# Side-chain replacements in a nanobody directed at a PTS sugar transporter subunit

The target is PTS sugar transporter subunit IIC from a Hydrogenedentes bacterium, possibly a single domain of it: MLLGEILHRAVIKTDLEASTKDAAIAELVDSLIEAKDLTPNLRKPVLHALNARERSMSTGMEMGIALPHGTSPDITNLVGALGISTAGIEWQCLDDQPANLIMLLVLPRHEFQVHVRTLAGISHLLNEETFRTALINAPDADTILKLIRKEETGSIFDGFRKRFK

The starting nanobody is: EVQLVESGGGLVQAGESLRLSCAASGSLSRVPYAGWYRQPPGKQREGVAAIMGFGLAIYAESVKGRFAISKANAKNTVYLQMNSLRPEDTAVYYCKVLISSPTYWGQGTQVTVSS

Structure prediction before any mutation:
């Protein structure tokens, strides 16, 4: 699954209004509902799953990245939302820095390997500093989509995907 | 080419702990993926735990809360801490690492949990 296929303009928030972890997760879930990627009745159980996962172990990583994620048995396809916070949001990141790039995922119930392949692919894509910086500084959602799709069609990332099966 | 050597397996009683190690001959810094898989007797290999390039850990539901994966880049080693072991955790445990190409597997280490 490619991020460029999951994301679309309506689920990319180039300037998150939220200043806290819980608010950012809610803002991104609400963007999924507005985009009709999630039905409104899933808001409560999806937020519960995401927040429970965060409480068990924070998804704040290094380099200003957070990957909040949770599982919902009531969806058949992975959905995701991307949020940018220039000021940064406290996410208990591994390097003690705030999160500037928040990639939220709601995964259907799948085998371990499907979840690993998805999250490893995103982690690999975000590994390059110049790419992360370009996303954070992008002026709009269309620019973010173009950057992601270009990076995912590059030979380096395509080679990663073929090797990971 | 990277070589992977697993160690730390053995025979233990239910409720006890083991720590598996996977020593890599090359650098594990910023590798996109390192993980542990297991093959129970007479069953297919299944995923146990994985750690992503930025330190995100993922677990199979059957081991969540009992197992912990970690990576020590200074030692080029991936660990699997296995607590509260159960007889159904009996399996050959394999380390898997993706660096560039191809994906690398270790030879496996046997874990046997008796009741």
């Amino acid at each position: 699954m490619l991020l460029g296929e999951i994301l679309h303009r309506a689920v990319i928030k180039t300037d998150l209004e939220a200043s806290t972890k819980d608010a950012a997760i809610a803002e991104l879930v609400d963007s999924l509902i507005e985009a009709k990627d999630l039905t409104p009745n899933l808001r409560k159980p999806v937020l519960h799953a995401l927040n429970a996962r965060e409480r068990s172990m924070s998804t704040g990583m290094e380099m200003g990245i957070a990957l909040p994620h949770g599982t919902s048995p009531d969806i058949t396809n992975l959905v995701g939302a991307l949020g940018i916070s220039t000021a940064g949001i406290e996410w208990q990141c591994l390097d003690d820095q705030p999160a500037n790039l928040i990639m939220l995922l709601v995964l259907p119930r799948h085998e371990f390997q499907v979840h690993v392949r998805t999250l490893a692919g995103i982690s690999h894509l975000l590994n390059e500093e110049t790419f992360r910086t370009a996303l954070i500084n992008a002026p709009d959602a269309d620019t973010i989509l173009k950057l992601i799709r270009k990076e995912e069609t590059g030979s380096i990332f395509d080679g990663f995907r073929k090797r990971f099966k | 080419e990277v070589q992977l050597v697993e160690s730390g397996g053995g025979l233990v009683q239910a409720g006890e702990s083991l720590r598996l190690s996977c020593a890599a001959s090359g650098s594990l810094s910023r590798v996109p993926y390192a993980g542990w898989y297991r093959q129970p007797p007479g069953k297919q290999r299944e995923g146990v735990a994985a750690i992503m390039g930025f330190g995100l850990a993922i677990y199979a539901e059957s081991v969540k809360g009992r197992f912990a994966i970690s990576k020590a880049n200074a030692k080029n080693t991936v660990y699997l801490q296995m607590n509260s072991l159960r007889p159904e955790d009996t399996a050959v445990y394999y380390c898997k690492v993706l660096i560039s190409s191809p994906t690398y597997w270790g030879q496996g280490t046997q874990v046997t949990v008796s009741s």

The site combines a helical surface, including Phe112 to Asn127 and Ile156 to Phe164, with a mostly loop region between Arg53 and His69. Both chains are numbered sequentially, without an antibody numbering scheme. All structures and binding outcomes here are computed predictions, not measurements. Each mutant is built on, and compared with, the best design so far, called the reference.

## Y33Q, L56D and S100D

Together, Y33Q, L56D and S100D greatly weaken predicted binding. In the reference, Tyr33 of CDR1 rests on the target's Val116 and Phe164, Leu56 of CDR2 lies among Thr59, Met61, Leu67, His69 and Leu119, and Ser100 of CDR3 has a backbone hydrogen bond to Arg163. The mutant cannot be placed reliably. Burying a charge at position 56 may be costly, but the replacements are not separated.

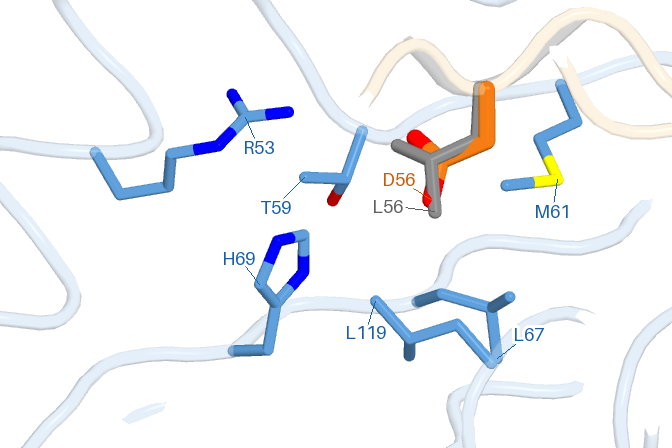
L56D overlaid on the reference pose near Met61, Leu67 and His69, with the old side chain gray, the new one orange and target residues blue. Here and below, any dashes link polar atoms that lie close in one sampled model; the discussion ignores those that don't recur across predictions.

## F54A

The predicted effect of F54A on binding is negative. Phe54 in CDR2 touches the target's Met61, Met63, Ile65 and Asn127, whereas alanine reaches only Met61. The methyl group apparently gives up nonpolar packing and offers nothing in return.

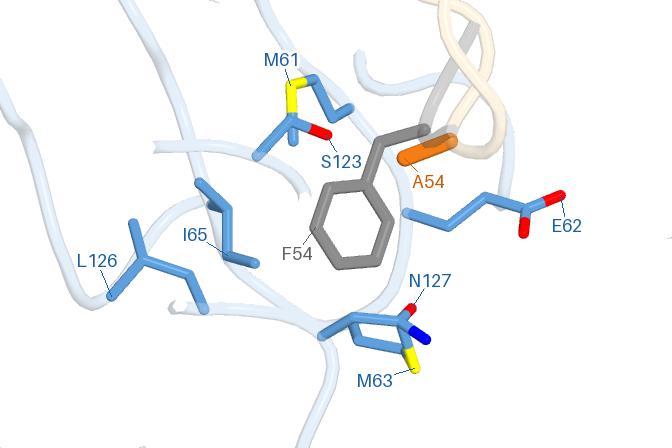
F54A beside the target's Met61, Met63, Ile65 and Asn127.

## P32I, F54G and S100T

With P32I, F54G and S100T, recognition of the target is expected to improve greatly. Ile32 keeps the proline's contacts with target His124 and Phe160 and adds Ala120. Gly54 exchanges ring packing for a hydrogen bond between its backbone and that of target Glu62, while Thr100 preserves the bond to Arg163.

The binder's Tyr33 also gains Ala120 and a hydrogen bond to Gln113, although its Leu98 leaves Phe160. No single replacement can be credited from this comparison. The mutant becomes the reference.

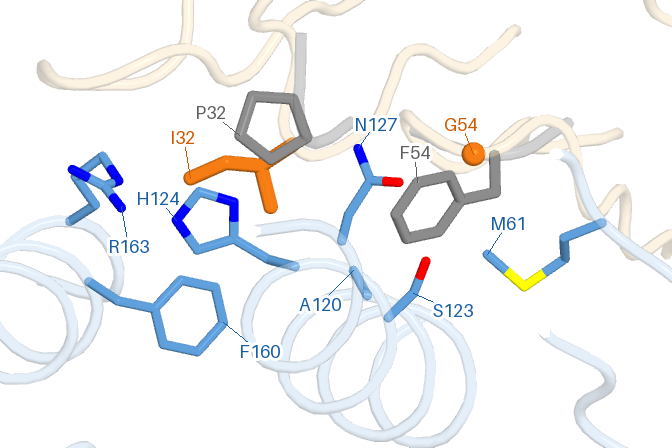
F54G and P32I with the target's Met61, Ala120, His124 and Phe160.

## Y33I

Y33I counts as a loss for predicted binding. Tyrosine hydrogen-bonds to target Gln113 and covers Val116 and Ala120; isoleucine touches Val116 and Phe164 but has no hydroxyl to offer. The binder's Leu98 regains Phe160, which apparently does not compensate.

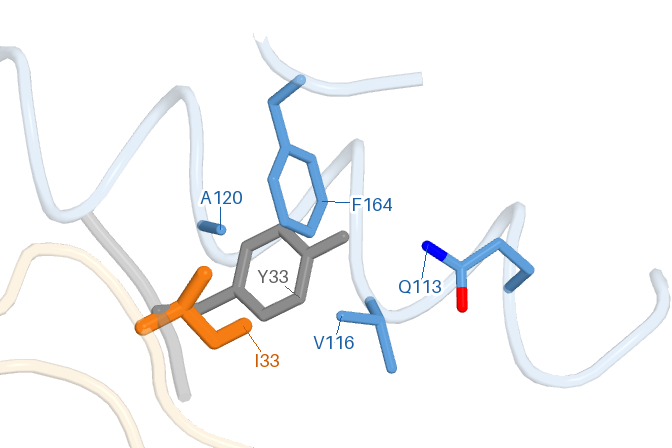
Y33I among the target's Gln113, Val116, Ala120 and Phe164.

## P102G

In modelled binding, the P102G mutant is improved. This CDR3 position only grazes target Arg163 with either residue, so the contacts do not explain the gain. Removing proline's ring may let the loop settle more comfortably. Gly102 joins the reference.

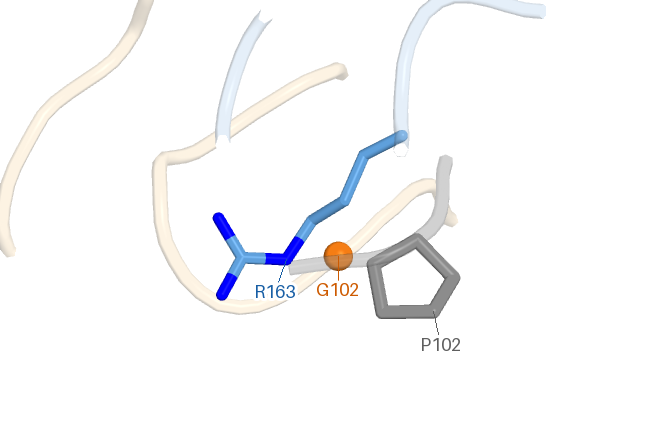
P102G near the target's Arg163.

## R30V, G54F and T100W

Set against the reference, R30V with G54F and T100W is predicted to bind far worse. Val30 in CDR1 loses the arginine's marginal contact with target Ile156, and Trp100 retains the backbone bond to Arg163. Phe54 packs against Met61, Met63, Ser123 and Asn127 but forfeits the bond to Glu62. The binder's Tyr33 also loses its bond to Gln113, Met52 leaves Ser123, and Leu56 leaves Met61.

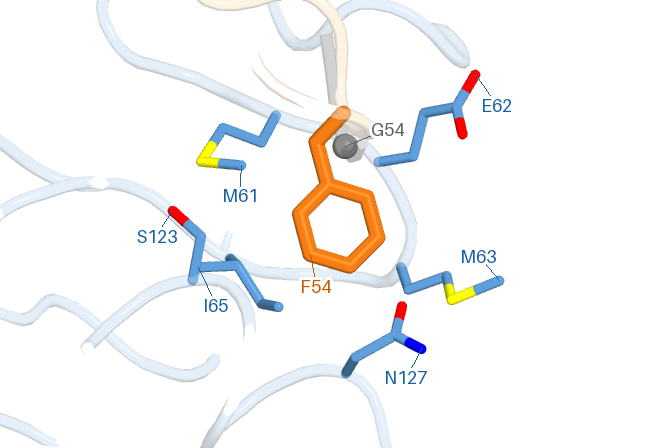
G54F within the triple mutant, near the target's Met61, Glu62, Met63 and Asn127.

## G54F

G54F alone greatly weakens predicted binding. The ring meets target Met61, Met63 and Ser123, but the Glu62 bond again disappears, and the binder's Met52 and Tyr59 lose Ser123 and Met57, respectively. This replacement could by itself account for the preceding loss. Since alanine also lacks the Glu62 bond, the likely requirement is a close backbone approach that suits glycine, rather than merely a small side chain.

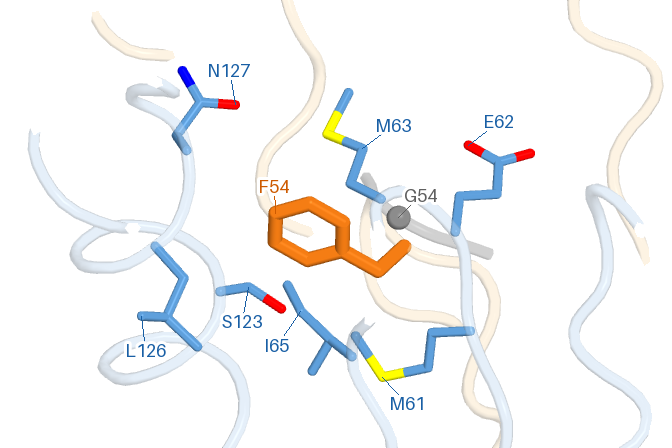
G54F alone, beside the target's Met61, Glu62, Met63 and Ser123.

## L56K, Y59N and K96R

The computed effect of L56K, Y59N and K96R on binding is strongly negative. In the reference, Leu56 nestles against target Thr59, Met61, Leu67 and His69, Tyr59 lies on Met57, and Lys96 brushes Gln113. No dependable pose emerges for the mutant. A charge at position 56 is again suspect, though losing the ring at 59 may also matter.

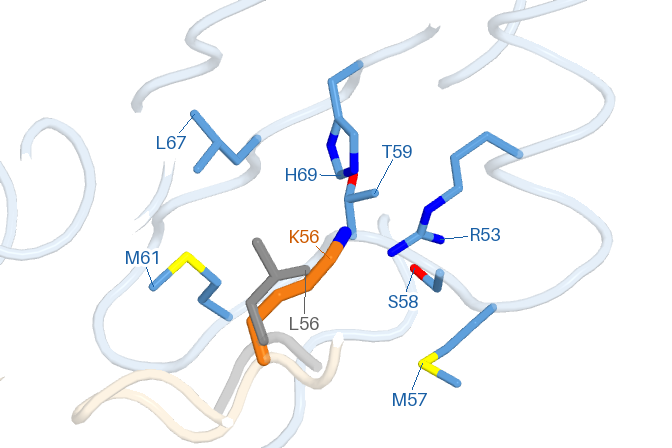
L56K overlaid on the reference pose near the target's Thr59, Met61, Leu67 and His69.

## S29A, Y33I and S101E

Should S29A, Y33I and S101E be combined, recognition is expected to deteriorate sharply. Position 29 has no lasting contact either way, and Glu101, like the serine, only skims target Arg163 despite its complementary charge. Ile33 keeps Val116, Ala120 and Phe164 but loses the Gln113 bond, consistent with the cost of Y33I alone. In CDR2, Leu56 leaves Met61 and Ala57 takes over Met57 from Tyr59.

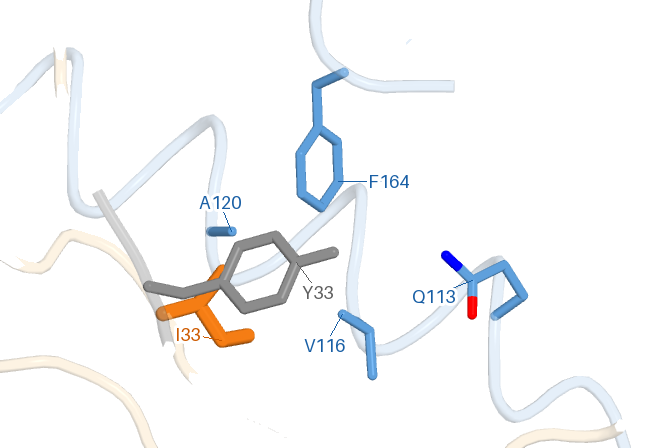
Y33I within the triple mutant, with the target's Gln113, Val116, Ala120 and Phe164.

## G55V

G55V amounts to a large loss for predicted binding. Gly55 in CDR2 scarcely reaches target Leu94, whereas valine packs on Thr59, Met61 and Leu94 and makes a backbone bond to Arg53. The binder's Arg30 also gains a bond to Asn127. However, its Tyr33 loses Ala120 and the Gln113 bond, and Met52 loses Ser123. The added bulk seems to shift the nanobody on the helical surface, so local gains come at a distant cost.

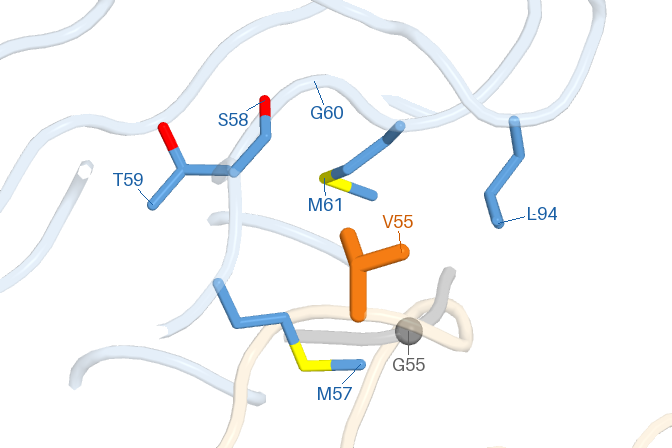
G55V near the target's Thr59, Met61 and Leu94, with the old binder overlaid on the new pose.

## S101G

In predicted binding, the S101G mutant is essentially unchanged. Both residues sit at the fringe of target Arg163, suggesting that the serine hydroxyl contributes little. The binder's Ile99 gains a backbone bond to Arg163 without evident benefit, and the reference keeps Ser101.

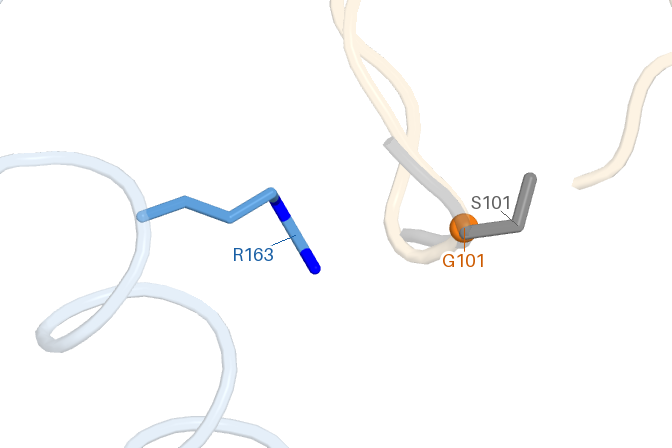
S101G near the target's Arg163.

## I32V, G55D and S101G

Compared with the reference, I32V with G55D and S101G comes out far worse in modelled binding. Val32 keeps target His124 and Phe160 and adds Ala120, while Gly101 remains peripheral. Asp55 brings a carboxylate against nonpolar Leu94, and the binder's Leu56 loses Met61. Given the separate results for S101G and G55V, Asp55 is the likeliest cause, although it is not isolated.

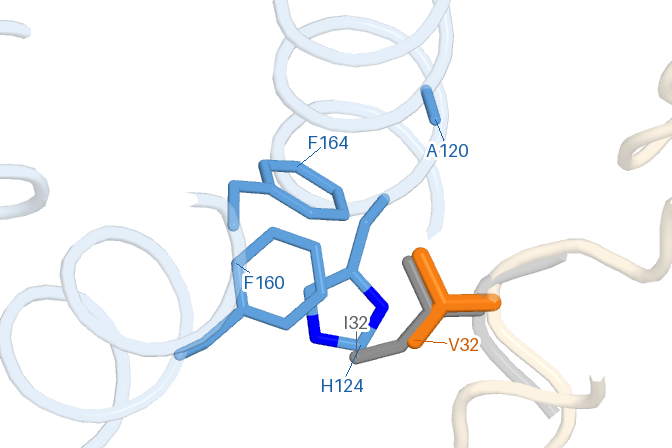
I32V beside the target's Ala120, His124 and Phe160.

## M52L

M52L has no clear effect on predicted binding. Methionine at this CDR2 position touches target Ala120 and Ser123; leucine touches Met61, Leu119 and Ala120, and the bond from the binder's Ile99 to Arg163 appears again. Either hydrophobic side chain seems adequate, and the reference is unchanged.

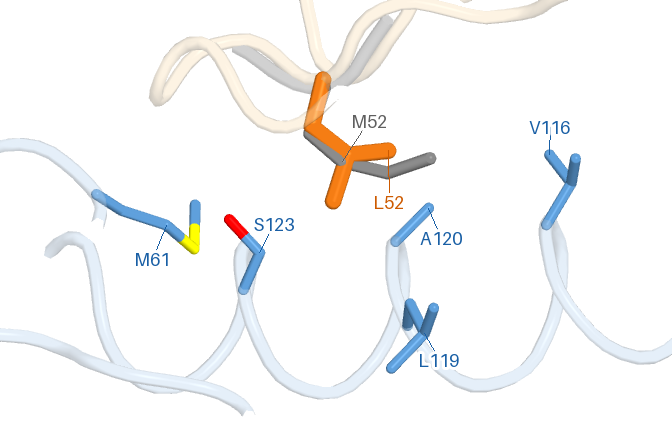
M52L among the target's Met61, Leu119, Ala120 and Ser123.

## M52L, G53I and L98E

The predicted effect of M52L, G53I and L98E on binding is positive. Leu52 covers target Leu119, Ala120 and Ser123, and Ile53 reaches Ser123 and Asn127 where glycine had no stable contact. Glu98 in CDR3 gives up Phe160, keeps Phe164 and forms a salt bridge with Arg163.

The binder's Ile32 also gains Ala120, Ile99 bonds to Arg163, and Thr100 meets Ile156. Because M52L alone is neutral, the new packing at 53, the charge pair, or both probably supply the gain. This mutant becomes the reference.

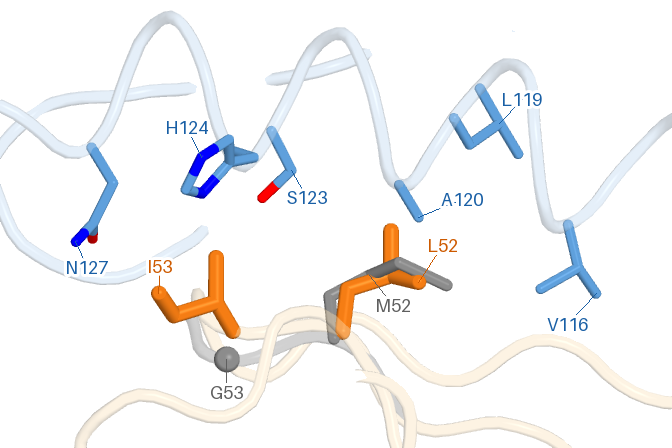
M52L and G53I against the target's Leu119, Ala120, Ser123 and Asn127.

## A50I, E98W and I99T

With A50I, E98W and I99T, recognition is expected to deteriorate. Ile50 adds target Phe112 to the alanine's contact with Val116, but the binder's Tyr37 loses Phe112 and its Tyr33 loses Phe164. Trp98 trades the salt bridge and Phe164 for Phe160, and the backbone bonds from positions 99 and 100 to Arg163 both vanish. Releasing that arginine plausibly outweighs the new packing.

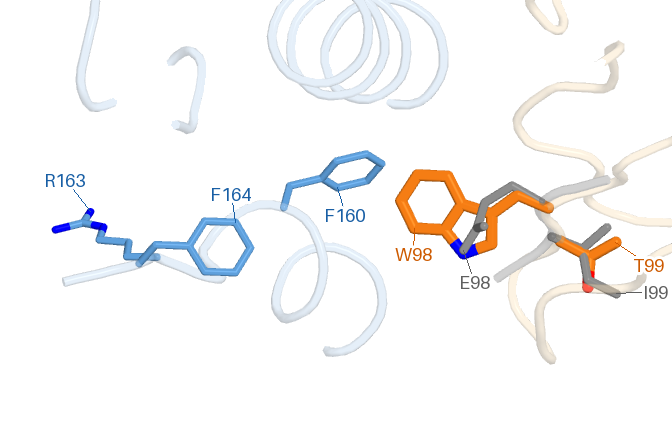
E98W and I99T near the target's Phe160, Arg163 and Phe164.

## L56N, A57D and E98W

The combination of L56N, A57D and E98W is a heavy loss for predicted binding, and no credible pose is found. It removes the leucine that fits against target Met61 and Leu67, alters the residue whose backbone bonds to Arg53, and eliminates the acid paired with Arg163. Their separate costs are unknown.

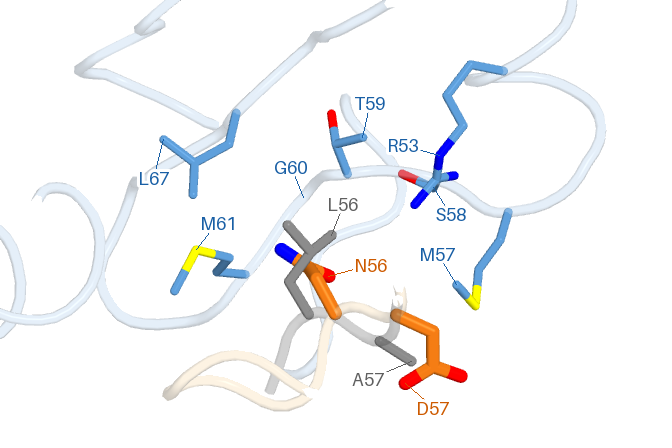
L56N and A57D overlaid for comparison with the original side chains, near the target's Arg53, Thr59, Met61 and Leu67.

## What the predictions favor

The best design carries P32I, M52L, G53I, F54G, L98E, S100T and P102G. It is predicted to bind far better than the start, with a confidently modelled interface: EVQLVESGGGLVQAGESLRLSCAASGSLSRVIYAGWYRQPPGKQREGVAAILIGGLAIYAESVKGRFAISKANAKNTVYLQMNSLRPEDTAVYYCKVEITSGTYWGQGTQVTVSS

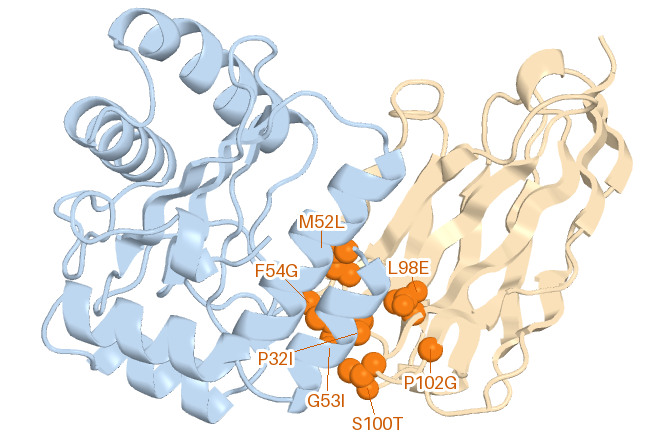
The final complex, with the target pale blue, the binder pale orange and side chains that differ from the start as orange spheres.

Along the target's helix from Phe112 to Asn127, the predictions favor aliphatic side chains at binder positions 32, 52, 53 and 58, beside a small Ala50. Tyr33 and the framework residue Tyr37 combine ring packing with hydrogen bonds to Gln113.

Against the target's loops, they favor glycine at 54 for the backbone bond to Glu62, glycine at 55, and leucine at 56, with Ala57 bonding to Arg53 and Tyr59 covering Met57. In CDR3, they favor Glu98 and the backbone of residues 99 and 100 engaging Arg163, with glycine at 102.

They disfavor side chains at 54 or 55, removal of the tyrosine at 33, and loss of the hold on Arg163. Polar or charged residues at 56 also appear best avoided, although each is tested only alongside other replacements.